Q: The target is chicken protein S100-A11: MSKVSPTETERCIESLLAVFQRYAGREGDNLKLSKKEFRTFMNTELASFTKNQKDPAVVDRMMKRLDINSDGQLDFQEFLNLIGGIAVACHDALLVQPPHP

The starting nanobody, numbered sequentially like the target, is: QVQLQESGGGLVQPGGSLRLSCAASGFDSDFYQISWVRQAPEKGLEWVSTILPLLGNKYYKDSVKGRFTVSRDNAKNTLYLQMNSLKPEDAAQYYCARVQHGRRPYYSNAYDLRGQGTQVTVSS

Backbone model:
């Protein structure tokens, strides 16, 4: 374990855990993101996505769609579902671009 | 039952406007790439516009940029295509189509769901 550096994928997973933990619990429950914590995360860590949006309610809409139990918070599994959806959207954006000659 | 249903087509004069609707049922359209495509007589399907899942980034064919706007109303699970400054070359049967994940939206083999379409006619 200490002799082998983490793979790139392992680093990505560790980074997601660290980011979640950095934003979660600022307003109480450190196992979940509140709406305010989620908005801060989106505007800080995913700023390139949010700054290109013309819809000011996009973050609120995402929160409502991902908050399965309607408690106004996202657990880590819901957070990962968001990250997965965003990764898919990034991939789709590359595919909309015409292939250059 | 999973479906898309287009509406709002009609006859307009050149320079006029129409708003097309695409009602989705049986799935949450916010999690899918949805495209507007059109077919004029003697032509294949032509990609017009797409809206990406979740954050809703929008892309348009060059010939419609500035005239057409795609949007999504998640409360109604409905997409819209606002078409302004319509030209005779915009006349076509318009469809909304769900794009399979990982596919380019330009070709019909990318779509796994499409409605019956709605006709847009532009008369001089």
């Amino acid at each position: 374990m200490s002799k082998v550096s983490p793979t790139e994928t392992e680093r990505c997973i560790e980074s997601l855990l660290a980011v979640f933990q950095r934003y979660a619990g600022r307003e109480g429950d450190n196992l979940k993101l509140s709406k305010k914590e989620f908005r801060t995360f989106m505007n800080t860590e995913l700023a390139s996505f949010t700054k290109n949006q013309k819809d000011p309610a996009v973050v609120d809409r995402m929160m409502k769609r991902l908050d399965i139990n309607s408690d106004g918070q996202l657990d880590f599994q819901e957070f990962l579902n968001l990250i997965g959806g965003i990764a898919v959207a990034c991939h789709d954006a590359l595919l909309v671009q015409p292939p250059h000659p | 039952q999973v479906q898309l249903q287009e509406s709002g087509g009609g006859l307009v004069q050149p320079g006029g406007s129409l708003r097309l609707s695409c009602a989705a049922s049986g799935f949450d359209s916010d999690f899918y790439q949805i495209s507007w495509v059109r077919q004029a007589p003697e032509k294949g399907l032509e990609w017009v516009s797409t809206i990406l899942p979740l954050l809703g980034n929008k892309y348009y064919k060059d010939s419609v940029k500035g005239r057409f706007t795609v949007s999504r109303d998640n409360a109604k699970n409905t997409l819209y295509l606002q078409m302004n400054s319509l030209k005779p070359e915009d006349a076509a049967q318009y469809y909304c189509a769900r794009v399979q994940h990982g596919r380019r939206p330009y070709y019909s083999n990318a779509y796994d769901l499409r409605g019956q379409g709605t006709q847009v006619t532009v008369s001089s």

A: All structures and binding effects here are computed predictions, not measurements.

Q: What is the expected binding outcome of H101Y/R103M?

A: Probably diminished binding. These CDR3 mutations enlarge a ring and remove a positive charge. Neither parent nor variant docks reliably, so contacts cannot explain the loss.

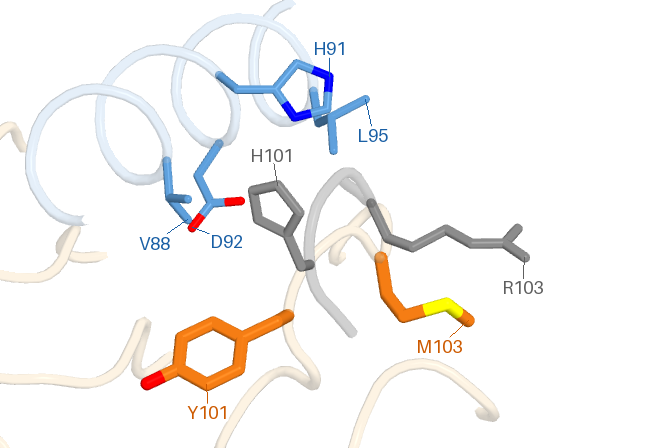
H101Y/R103M near target V88, H91, D92 and L95, with old side chains gray, new ones orange and target residues blue. The close-ups each come from a single predicted structure, whose polar contacts are dashed; some don't hold up in repeat predictions, and the text doesn't count them.

Q: Say we engineer S29F/L52N/P53V into the binder. Gain, loss, or no real change?

A: A predicted loss, though an uncertain one. CDR1 gains an aromatic ring, while CDR2 trades leucine for an amide and loses a rigid proline. There is still no trustworthy pose to interpret.

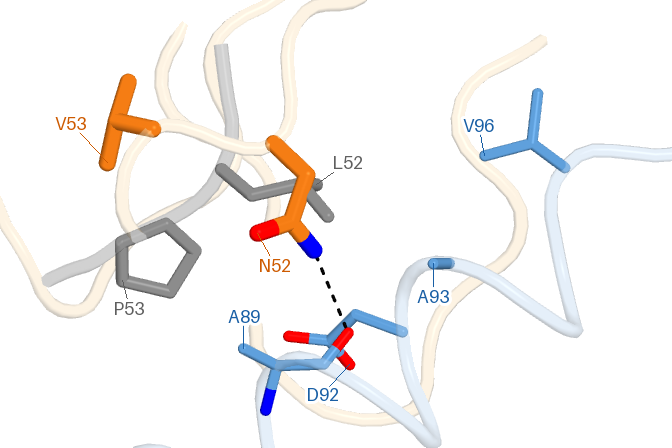
L52N/P53V with target A89, D92, A93 and V96.

Q: In what direction, if any, would N57D move binding?

A: Predicted binding stays put. A CDR2 amide becomes an acid of similar size, and the placement remains unresolved.

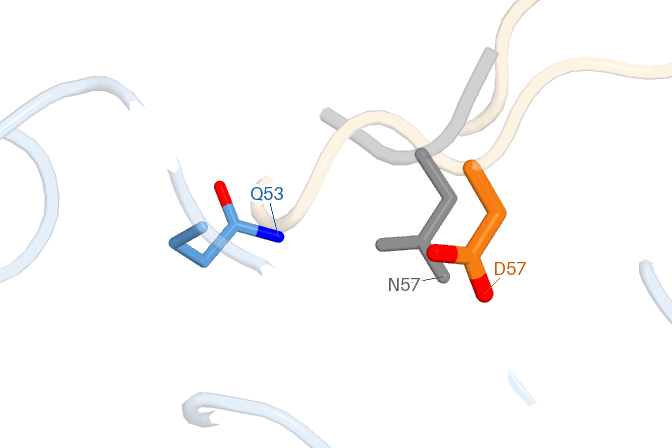
N57D with target Q53.

Q: Does D30Q/L55H/Y59V render the binder less effective?

A: Yes, it is predicted to be less effective. CDR1 loses a negative charge, and CDR2 loses a leucine and a tyrosine. Without a dependable pose, the cause is unclear.

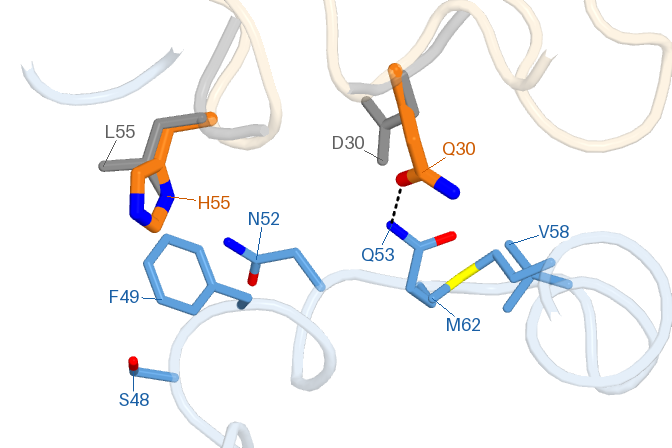
L55H/D30Q with target F49, N52, Q53, V58 and M62, the old binder overlaid on the new pose.

Q: Is the L55I/R104F variant predicted to be the better binder?

A: No, predicted worse. It moves a side-chain branch in CDR2 and replaces a CDR3 charge with an aromatic ring. The docking is too uncertain to say why this hurts, and the starting sequence remains the parent.

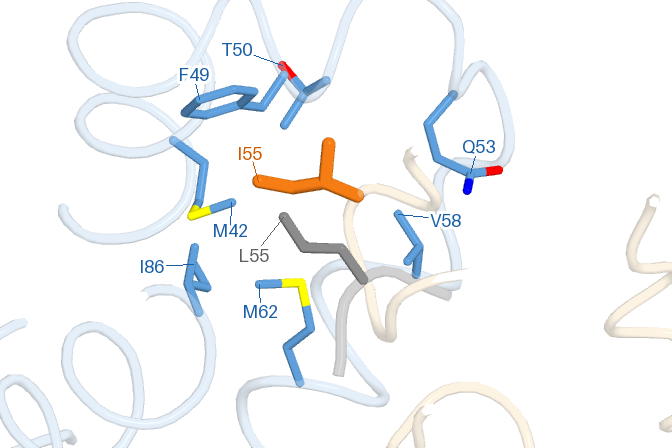
L55I with target residues including F49, V58, M62 and I86.

Q: What's the likely effect of P53L?

A: A slight gain in predicted binding, and this becomes the parent. A credible pose now emerges, though binder L53 in CDR2 only grazes target Q53. Removing proline's backbone constraint may matter more than that contact.

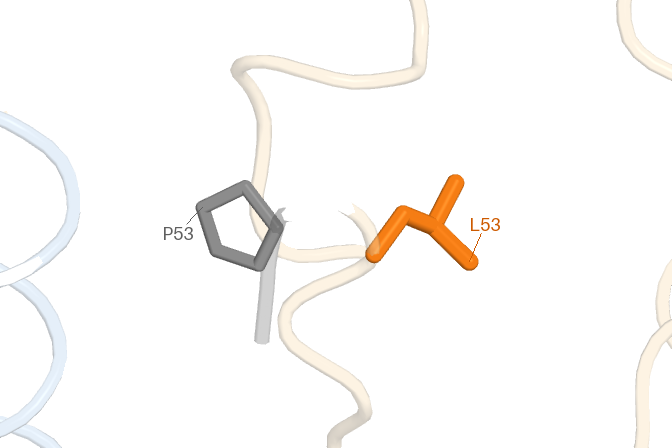
P53L, with the old binder overlaid on the new pose and no target residue close enough to draw.

Q: What outcome is expected from L52N/L53V?

A: Predicted binding improves, and both mutations carry forward. Binder L52 rests against target A89 and A93, whereas its asparagine replacement hydrogen-bonds to the A89 backbone. Binder V53 loses the faint touch on target Q53, and binder L55 leaves A89. Neither mutation can be credited alone.

This variant differs from the earlier S29F/L52N/P53V only in keeping S29, which suggests that phenylalanine was the liability there.

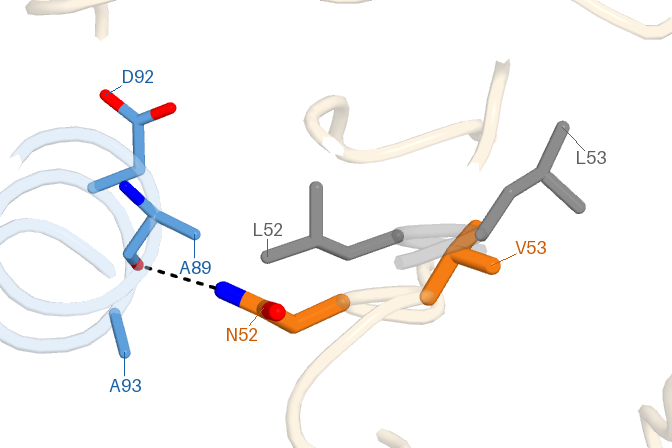
L52N/L53V with target A89, D92 and A93.

Q: Say we introduce N109D. Gain, loss, or no real change?

A: No real change is predicted, so the parent stays. Neither side chain at this CDR3 position holds a steady contact. Binder L54 and N74 pick up hydrogen bonds with target Q53, without evident benefit.

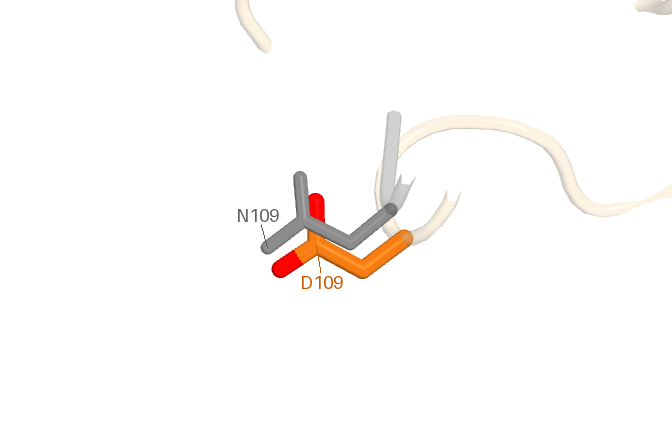
N109D, with no target residue close enough to draw.

Q: Which way, if any, would R103A/Y106P move binding?

A: Slightly downward in the prediction, so it is dropped. In CDR3, position 103 only brushes target L95 with either side chain. Binder Y106 lies along target V96 through P99 and hydrogen-bonds to the Q97 backbone, and proline keeps none of this. New contacts from binder L55 and Y59 may cushion the loss.

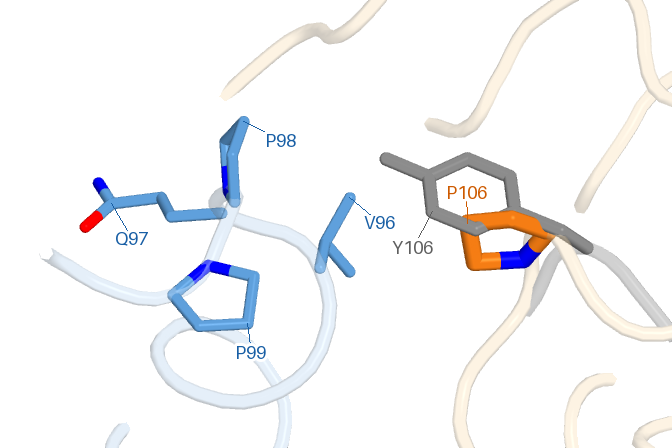
Y106P with target V96, Q97, P98 and P99.

Q: Does Q33L/N52L/Q100E make the binder less effective?

A: No, it is predicted to be more effective, and it becomes the parent. In CDR1, Q33 touches target D92, while L33 also reaches target V96, a suitably nonpolar partner. The restored binder L52 trades the backbone hydrogen bond for packing against target A89, where binder L55 also returns and L54 withdraws. Position 100 in CDR3 has no lasting contact either way. Better hydrophobic coverage of this helix plausibly explains the gain.

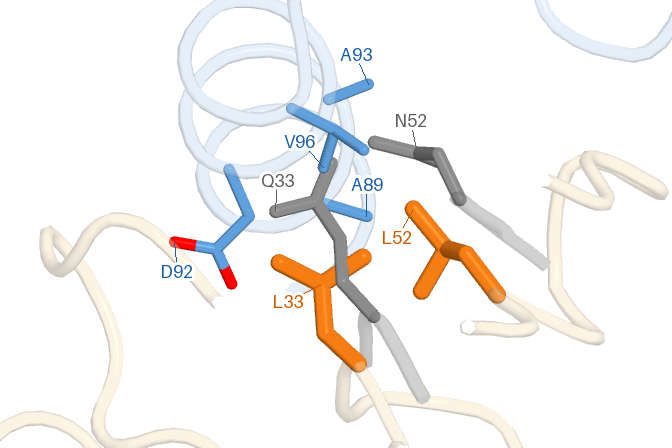
Q33L/N52L with target A89, D92, A93 and V96.

Q: Is the E100Q variant predicted to be the better binder?

A: No, predicted comparable, so E100 stays. Neither residue engages the target steadily. Elsewhere, new packing against target M62 and P99 accompanies the loss of binder D28's salt bridge to target R65. This reversion suggests that the preceding gain comes from Q33L/N52L, though it does not separate those two.

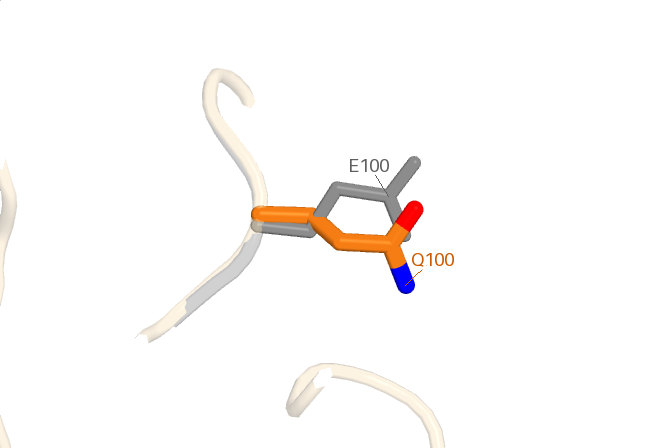
E100Q, with no target residue close enough to draw.

Q: What's the likely effect of L33N/G102H?

A: A large loss in predicted binding, so the parent stands. Its L33 contacts target D92 and V96, and its G102 in CDR3 makes a backbone hydrogen bond to D92. The variant no longer docks convincingly. Asparagine may spoil the nonpolar contact, histidine may not fit where glycine does, or both.

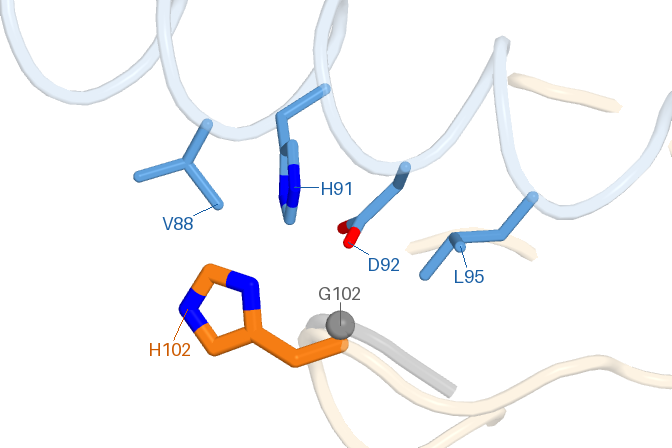
G102H with target V88, H91, D92 and L95.

Q: What is the expected binding outcome of L54F?

A: Weaker binding is expected, so L54 stays. This CDR2 leucine nestles against target M62 and I86. Phenylalanine keeps both and adds A89, and some new contacts appear elsewhere. However, binder D28 loses its salt bridge to target R65, while binder F31 and R72 lose their packing against target G85 and R61, respectively. The larger ring may shift how the nanobody sits.

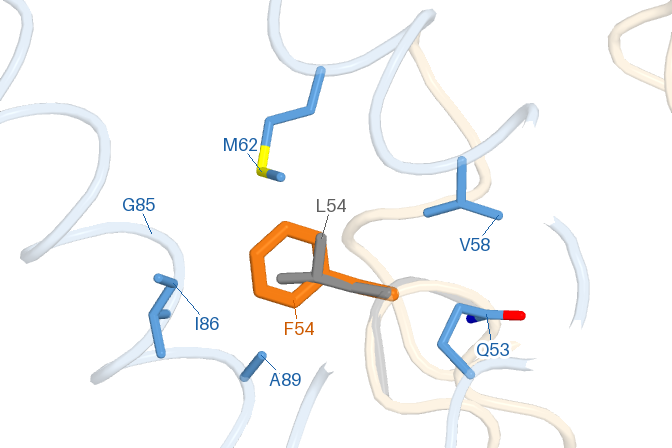
L54F with target residues including M62, G85, I86 and A89.

Q: Say we put in L55T. Gain, loss, or no real change?

A: A predicted loss, and it is not kept. Binder L55 in CDR2 covers target A89 and C90. Threonine instead meets target F49, and its backbone hydrogen-bonds to that of target Q53. Binder D30 and F31 gain contacts too, but these apparently cannot replace leucine's nonpolar fit against the helix.

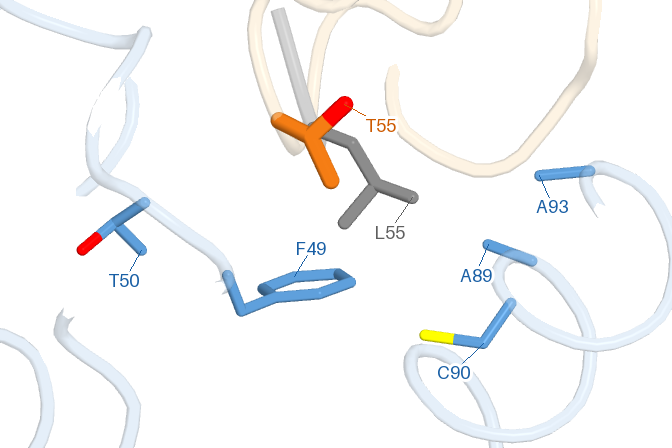
L55T with target F49, T50, A89, C90 and A93.

Q: In what direction, if any, would V53S/N57T/H101R move binding?

A: Sharply downward in the prediction, leaving the parent unchanged. In the parent, the V53 backbone hydrogen-bonds to target Q53, binder N57 hydrogen-bonds to target N52, and binder H101 sits against target V88 and D92, hydrogen-bonding to the latter. The variant has no reliable pose. Arginine might seem suited to an aspartate, but it may not reproduce histidine's compact fit. With three mutations together, the blame cannot be assigned.

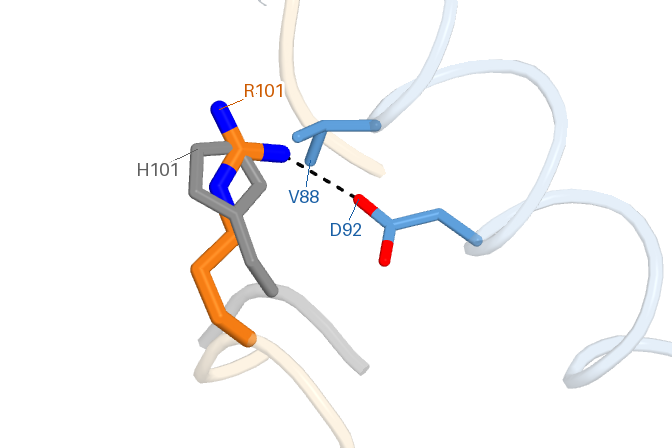
H101R with target V88 and D92.

Q: Does L55Q render the binder less effective?

A: Yes, less effective in the prediction, so L55 stays. Like threonine, glutamine gives up target A89 and C90 for F49, and binder R72 and N74 lose contacts with target R61. Two polar replacements of different length both fare worse, suggesting that this position needs a hydrophobic side chain.

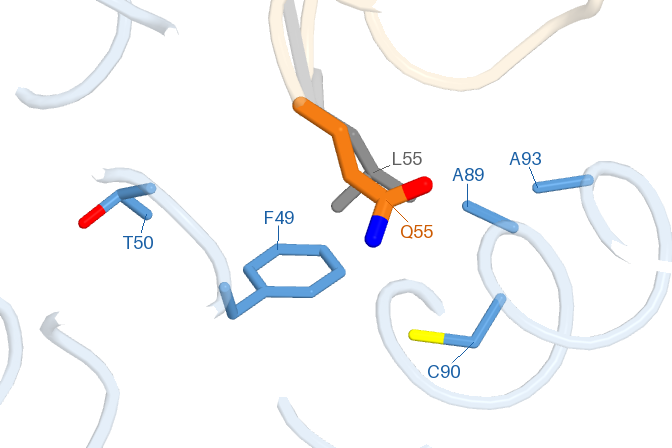
L55Q with target F49, T50, A89, C90 and A93.

Q: Which design comes out best overall?

A: The one carrying Q33L/P53V/Q100E relative to the start: QVQLQESGGGLVQPGGSLRLSCAASGFDSDFYLISWVRQAPEKGLEWVSTILVLLGNKYYKDSVKGRFTVSRDNAKNTLYLQMNSLKPEDAAQYYCARVEHGRRPYYSNAYDLRGQGTQVTVSS

It is predicted to bind far better than the starting nanobody, with moderate confidence in the modelled interface.

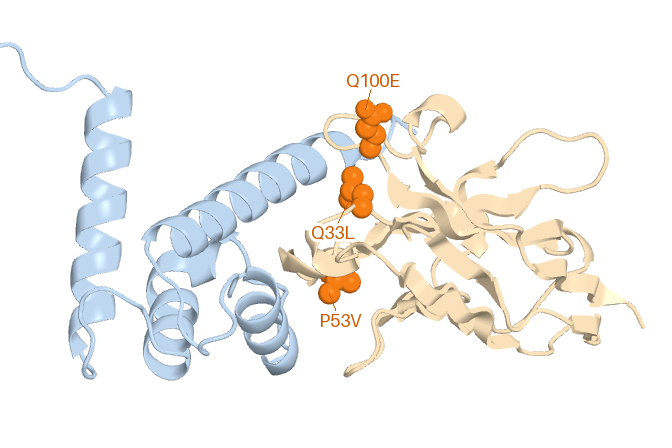
The final complex, with the target pale blue, the binder pale orange and the side chains of Q33L/P53V/Q100E as orange spheres.

Q: What does this target want from a binder?

A: The predictions favor aliphatic side chains against its helical surface: binder L33 on target V96, L52 on A89, L54 on M62 and I86, and L55 on A89 and C90. Single mutations support the leucines at 54 and 55 most directly. Position 53 seems to prefer leucine or valine to proline.

Polar contacts surround that patch. Binder H101 and the G102 backbone hydrogen-bond to target D92, and binder Y106 to the backbone of target V96 and Q97. The binder's acidic D28 and D30 pair with target R65 and R61, respectively.

The predictions disfavor phenylalanine at binder position 54 and probably at 29, polar residues at 55, and the combinations that alter L33, H101 or G102 around target D92. Exchanging amide and acid at binder positions 100 and 109, which make no steady contact, is expected to change little.